# Recognizing a helical surface: an antibody against a halobacterial helix-turn-helix protein

A helical surface that mixes hydrocarbon with charge poses a double problem. A binder must cover the nonpolar patches while giving partners to any polar groups it takes away from water. Here the surface belongs to a helix-turn-helix domain-containing protein from Halobacteria, and the binder is an antibody Fv. All structures and changes in binding described here are computed, and none is measured.

Target sequence: MSHDARAPDPSTADASAESTEWDRLRLITQPTRAALLSDILGHPKESPSVREFDYRNPDVKRSTIEYHLQELVEAGVVEKITLPAGERKRDLPSTFYGLTDEGYDLLERHGLLEEQPVWKAVDERLEKPPEIRAAEELDRHADGA

Starting antibody: VH: QVQLQQSGPGLVKPSGTLSLTCAVSGASSDLFYTLSWVRQSPGRGLEWIGGILFFIKKYYSPSLKSRVTMSVDQPKNQFSLHLTSVTAADTAVYYCARLGSKSSYWGQGTLVTVSS VL: DIQLTQSPSSLSVSVGDRVTITCRASQAIKNYLAWYQQKPGKAPKLLLYAADKLQSGVPSRFSGSGSGTDFTLTISSLQPEDFATYYCQHLGAQIFFGGGTKVEIK

Backbone model:
């Protein structure tokens, strides 16, 4: 005996889109991933290198940072920016991570982008050794977006 | 509704360690906020001690940084303050608070007296 | 570090008076300023956020203005329950409070 309580299914696309949005919200609210997103929002070029993420998160292993950045890239929230071989400099980073247009939209829809001034204030107060300042000053070549 | 409940001793000997815990309960939709400690003593206004973002990023007031640690127990929704090497100047009412850009939830306050 | 300078440090006023309290930031903070009310023995209570937006349940006699470095809290007609100390606050990774303004009965 089946107990079909059921109403006609509302649009399956609506339920699927809501479920996907919940999955993306859960993705970006995981503590480590939220911290990395805040580092992006506070960064002067909004595109830290792994070296810069590592400096900003001393209690998190570098491999853990890289894992979570990859999860954010695979979800379409973050993009990896790699310098061309001719633009790379010895002892400086050649890869950086920034939000995609979809990532900015996701954060805006959930009121998270309005917190960006907090993260800018964090960055302004961070003591940056010379190697971190050098990584920050590199041209990311992301201006074609 | 978010509620914060403080616990910990109100009397600490000089050179000792002040330790307080804050338990957070209730539902909230806020995604970004700091879990902070703030104190208030006679002759001084409100003084921020430090805060924790995302349960992992810790920030401390520069004037207290060498003596302050904070910890979080995320499963229990609790966070704690430890202030070492206390003197009479550390006598104050201590508050825990959950502070966002549009929201503010405070514990009941704990008077901590540093006295021999 | 951002310094928030409130003035005056205290006011003696009567019920019905218009009260104006100022807060000056040592550097520009856009509209990222909040106002708090604190009564003796109680935790601070949020009145306004984003310089001029009233928190739910706050009476309309309270208003805020300003941006950048100079901010004002106004109580248009002081009521008996408004005698309290008022603090401005900037929310960043570090939290900065003004020194407070005590509003007391004349």

Antibody residues carry the prefix HC (heavy chain) or LC (light chain), and unprefixed residues belong to the target. Numbering runs sequentially along each chain, without an antibody numbering scheme. Each variant is built from and compared with the parent sequence, the best design up to that point.

## HC L31Y

The CDR-H1 swap HC L31Y is predicted to be harmless, leaving affinity about level. Leucine rests against T29 and L112. Tyrosine keeps both, reaches I28 and A34, and hydrogen-bonds to the I28 backbone, while LC Y32 also gains contacts. These additions bring no clear benefit, and the parent sequence stays.

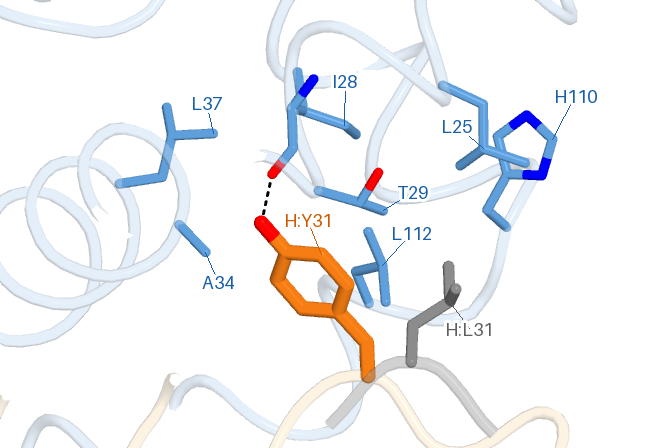
HC L31Y near target I28, T29, A34 and L112, with the old side chain gray, the new one orange and target residues blue. Throughout, dashed lines are the polar contacts of just the one model drawn; the discussion ignores those that don't recur across predictions.

## HC K102F

With HC K102F in CDR-H3, predicted affinity falls. Lysine forms a salt bridge with E114, which a neutral ring cannot replace. The variant cannot be placed reliably on the target, so the lost charge pair is only a likely explanation.

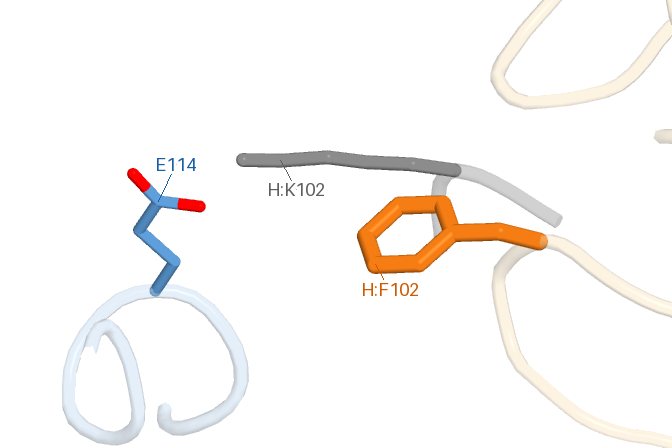
HC K102F beside target E114.

## HC L53M, K57H and Y59H

Combining HC L53M, K57H and Y59H in CDR-H2 makes the modelled interaction much weaker. In the parent sequence, HC L53 touches W119 and HC Y59 touches V122. HC K57 lies against A35, pairs with D39, and hydrogen-bonds to N57 and the R56 backbone. Histidine, shorter and mostly neutral, probably cannot maintain that network, but no dependable binding geometry emerges to separate the swaps.

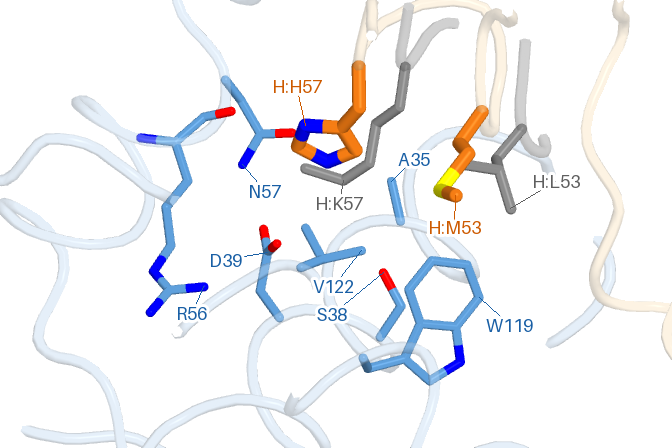
HC K57H and L53M with target D39, R56, N57 and W119.

## HC K102H

HC K102H is predicted to be harmful. Histidine makes no lasting target contact in place of the E114 salt bridge, and HC K57 loses its bond to the R56 backbone. Polarity alone seems a poor substitute for lysine's reach and charge.

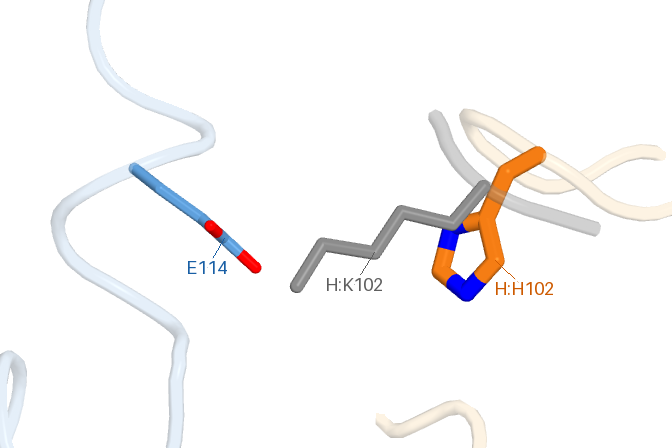
HC K102H beside target E114.

## HC L31S, F32Y and Y59W; LC Y32F

Predicted affinity is lower when HC L31S, F32Y and Y59W accompany LC Y32F. The original side chains cover nonpolar surface: HC L31 and F32 share L112, HC F32 also meets E115 and W119, HC Y59 meets V122, and LC Y32 meets P117. The new hydroxyls in CDR-H1 may be costly to bury, although the variant's contacts are too uncertain to tell.

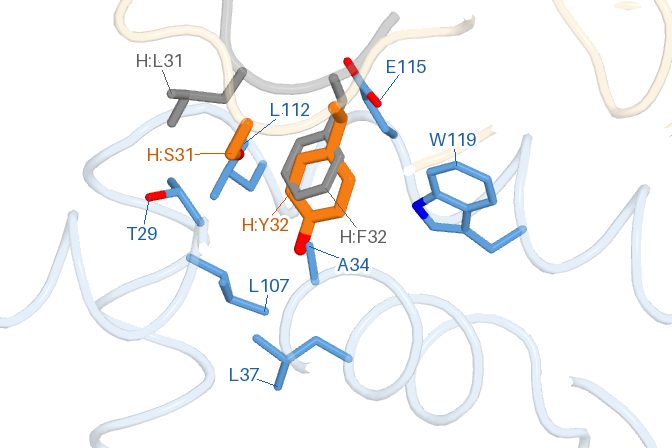
HC F32Y and L31S near target T29, L112, E115 and W119.

## HC L53M, I56V, Y59W and S101R

Together, HC L53M, I56V, Y59W and S101R leave predicted affinity about unchanged. Methionine preserves the contact with W119. Valine only grazes P31 and A35, where isoleucine sat firmly, and tryptophan only brushes V122. Arginine trades serine's hydrogen bond to E115 for a loose approach to E114, E115 and V118. The looser contacts do not explain the even result, and the parent sequence is retained.

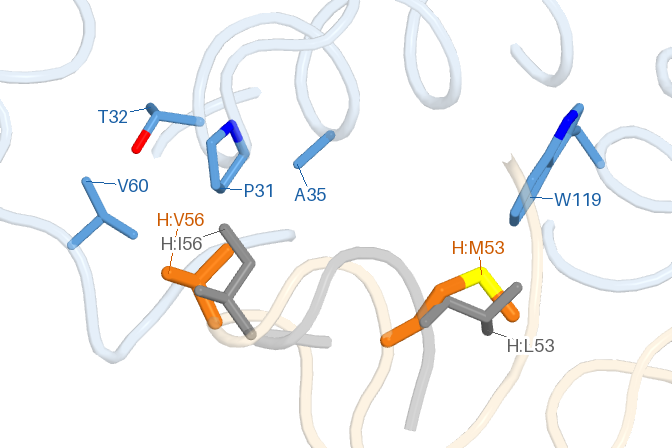
HC I56V and L53M with target P31, A35 and W119.

## HC F32H, F54Y, S101E and K102V

The modelled interaction gets weaker with HC F32H, F54Y, S101E and K102V, and the antibody binds in a different position. HC F54 originally spans P31, A34, A35, S38 and W119, whereas tyrosine meets V118 and W119. Histidine merely skims V118, and valine gives up the E114 salt bridge. Glutamate finds R125, but this new charge pair apparently cannot offset the losses.

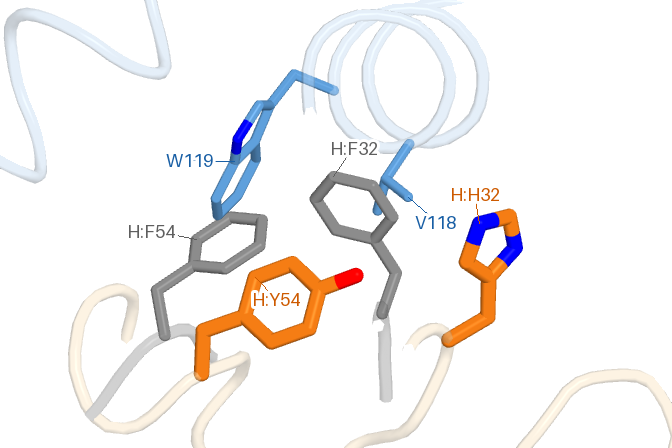
HC F54Y and F32H near target V118 and W119, with the old binder laid onto the new pose.

## HC K57S; LC Y32N and G92N

Predicted affinity falls steeply for HC K57S with LC Y32N and G92N. Serine lacks the charge and length that lysine brings to D39. One asparagine removes the ring against P117, and the other adds bulk near V118. Any of these could contribute, as the complex cannot be modelled with confidence.

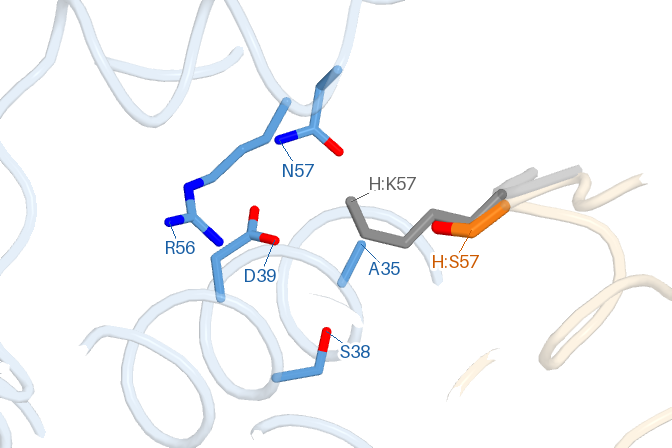
HC K57S near target D39, R56 and N57, with the variant laid onto the earlier design's pose.

## HC F32N, F54D and K102N; LC Q94I

The set HC F32N, F54D and K102N with LC Q94I is predicted to be very harmful. It removes both phenylalanines from W119 and the lysine from E114, while LC Q94 has no regular contact to lose. No reliable placement results. Putting small polar groups on a nonpolar patch, one of them an acid near D39, is a plausible cause.

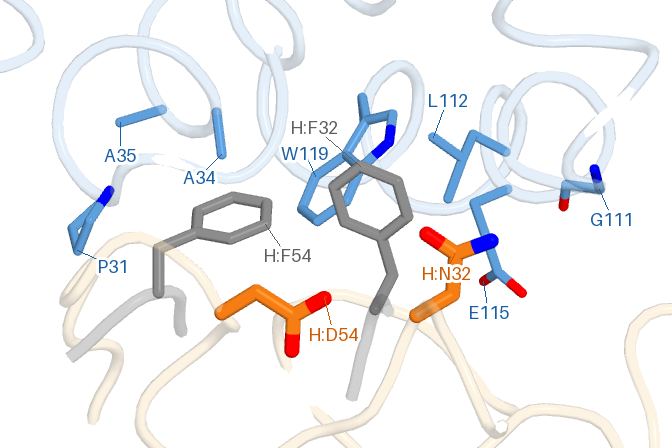
HC F54D and F32N near target A34, A35, L112 and W119, with the variant laid onto the earlier design's pose.

## HC F32L and Y59L; LC Y32F

With HC F32L and Y59L plus LC Y32F, predicted affinity is far lower. The leucines replace rings that touch L112, W119 and V122, and the light chain loses a hydroxyl near P117. All three new residues are hydrophobic, which suggests that shape or hydrogen bonding matters too, though the bound arrangement is unresolved.

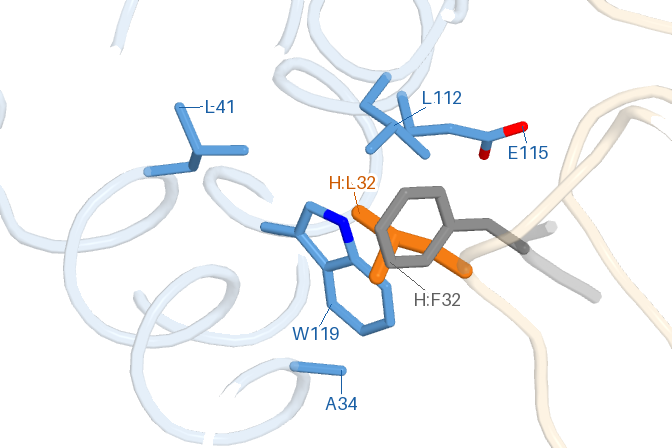
HC F32L among target L112, E115 and W119.

## HC I56Y

HC I56Y in CDR-H2 weakens the modelled interaction. Isoleucine covers P31 and A35. Tyrosine keeps A35, reaches V60 and hydrogen-bonds to N57, but it leaves P31, and HC K57 loses contact with A35. Even a new salt bridge from LC K30 to E124 does not compensate, perhaps because the long ring disturbs a close local fit.

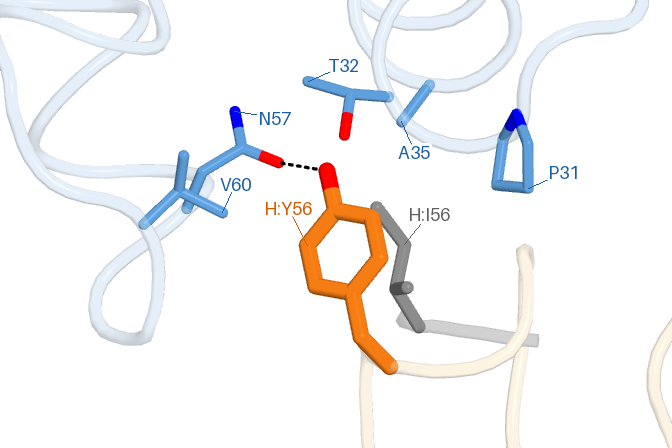
HC I56Y with target P31, A35, N57 and V60.

## HC F54Q and S101K; LC L91G

When HC F54Q and S101K join LC L91G, predicted affinity falls sharply. Glutamine replaces the ring lying between A34, A35 and W119, lysine replaces the serine bonded to E115, and glycine removes a side chain near V118. The lost ring is a reasonable suspect, but there is no trustworthy geometry to confirm it.

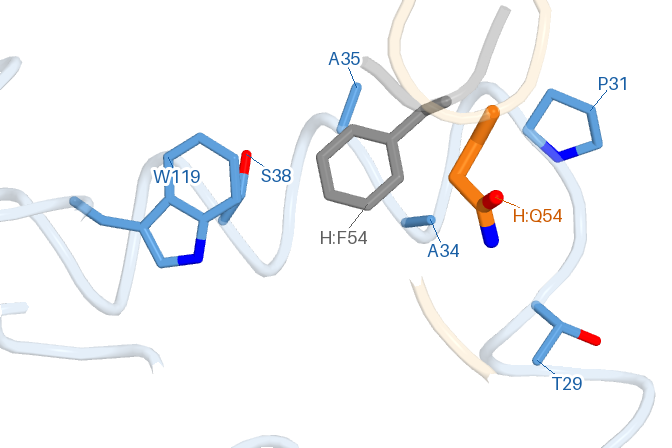
HC F54Q near target P31, A34, A35, S38 and W119.

## HC Y59T; LC Y32W and L91Y

HC Y59T combined with LC Y32W and L91Y is predicted to be harmful. The light chain gains coverage, as tryptophan adds A121 to P117 and tyrosine settles against V118. However, threonine loses V122, and HC K57 releases the R56 backbone. The heavy-chain losses may outweigh the gains.

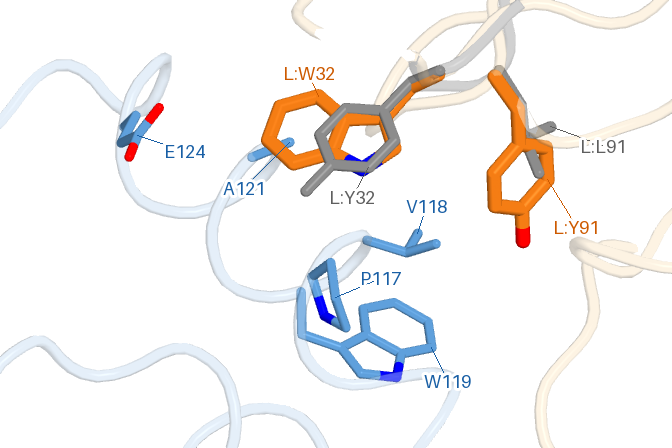
LC Y32W and L91Y with target P117, V118 and A121, with the old binder laid onto the new pose.

## HC L53Y

With HC L53Y in CDR-H2, predicted affinity rises. Both leucine and tyrosine lie against W119, so no new partner explains the gain. A broader side chain with a polar tip may suit the indole better. This variant becomes the parent sequence.

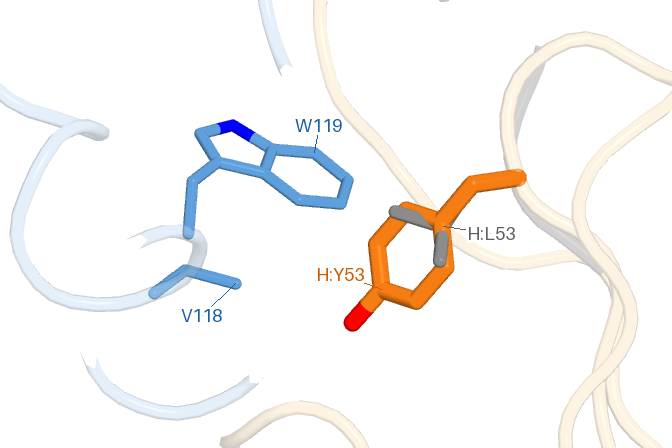
HC L53Y beside target V118 and W119.

## HC K57R

The swap HC K57R makes the modelled interaction weaker. Arginine keeps A35, the D39 salt bridge and the N57 hydrogen bond, but bonds to S38 instead of the R56 backbone. HC I56 also loses T32, while HC L31 gains H110. With charge conserved, the cost probably lies in accommodating the wider guanidinium group.

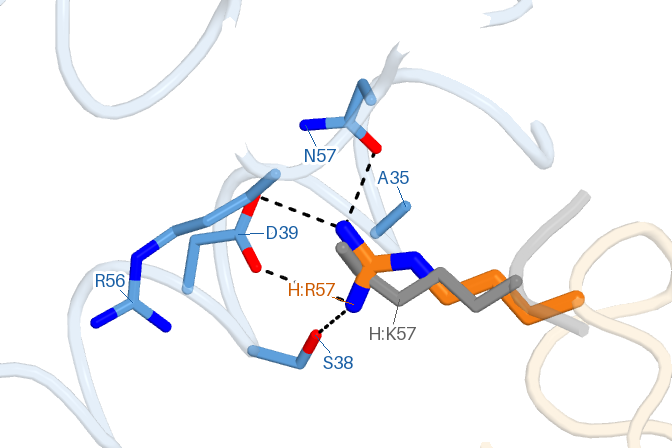
HC K57R among target S38, D39, R56 and N57.

## HC S29N, F32W and K57R

Predicted affinity is higher with HC S29N, F32W and K57R together, and the antibody shifts on the target. Where phenylalanine touches E115 and W119, tryptophan nestles among A34, L37, S38, L107 and L112 and hydrogen-bonds to the I28 backbone. An indole suits such a site, offering a broad nonpolar face and an NH donor. Asparagine brushes T29, H110 and L112, arginine repeats its contacts from the preceding variant, and HC Y33 now meets E115.

Since HC K57R alone is unfavorable, tryptophan is the likeliest source of the gain, but it is never tested separately. All three swaps are carried forward.

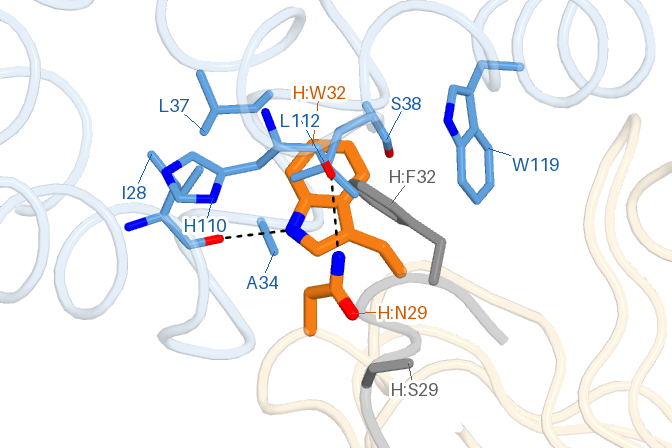
HC F32W and S29N with target I28, A34, L37, H110 and L112.

## HC T34Q and Y53Q; LC L91Y and G92A

The modelled interaction gets stronger with HC T34Q and Y53Q plus LC L91Y and G92A. In CDR-L3, alanine's methyl group rests on A121 and R125, where glycine had only glancing contacts nearby, and tyrosine keeps V118. HC Q53 retains W119 but loses V118, so a ring is not essential there. HC position 34 makes no persistent target contact before or after.

Elsewhere, LC Q27 gains a hydrogen bond to R125 and HC S101 closes on E115. A snugger fit along this helix may explain the result, though no single swap can be credited. All four are kept.

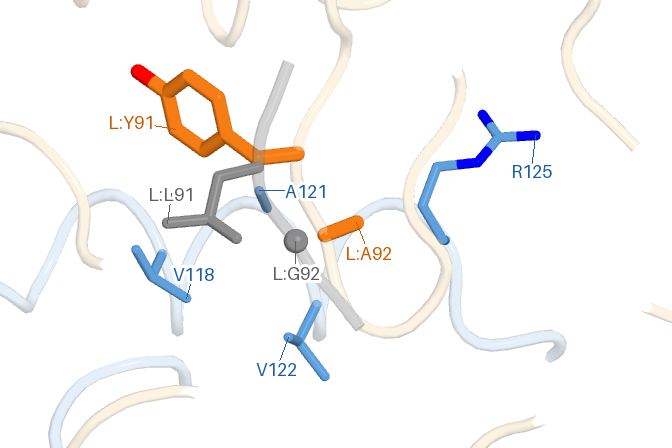
LC G92A and L91Y with target V118, A121, V122 and R125.

## The resulting antibody

The best design carries HC S29N, F32W, T34Q, L53Q and K57R with LC L91Y and G92A. Its predicted affinity is far higher than that of the starting antibody, and its interface is modelled with confidence.

Final sequence: VH: QVQLQQSGPGLVKPSGTLSLTCAVSGASNDLWYQLSWVRQSPGRGLEWIGGIQFFIRKYYSPSLKSRVTMSVDQPKNQFSLHLTSVTAADTAVYYCARLGSKSSYWGQGTLVTVSS VL: DIQLTQSPSSLSVSVGDRVTITCRASQAIKNYLAWYQQKPGKAPKLLLYAADKLQSGVPSRFSGSGSGTDFTLTISSLQPEDFATYYCQHYAAQIFFGGGTKVEIK

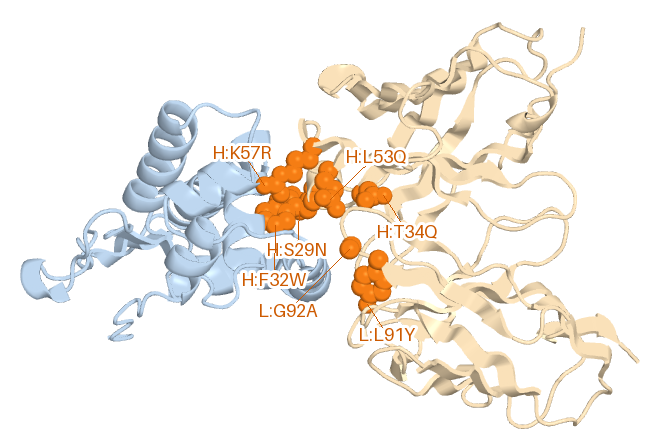
The final complex, with the target pale blue, the binder pale orange and side chains that differ from the start as orange spheres.

## What this target wants from a binder

The predictions favor an aromatic core. Tryptophan at HC 32 fills the site around L37, L107 and L112 and bonds to the I28 backbone, while phenylalanine at HC 54 links A34 and A35 to W119. Aliphatic residues at HC 31 and 56 cover P31. HC 53 also touches W119 and accepts varied side chains.

Around this core, they favor positive charge facing the target's acids: lysine at HC 102 for E114, lysine at LC 30 for E124, and a long cation at HC 57 for D39, with arginine succeeding only alongside other swaps. Serine at HC 101 supplies hydrogen bonding to E115. Tyrosines at LC 32 and 91 and alanines at LC 92 and 93 line the helix from V118 to R125.

The predictions disfavor neutral residues at HC 102 and tyrosine at HC 56. On the less direct evidence of combined swaps, they also disfavor small or polar replacements at HC 32 and 54 and loss of the charge at HC 57. Added contacts alone do not assure higher predicted affinity, especially when they displace existing ones.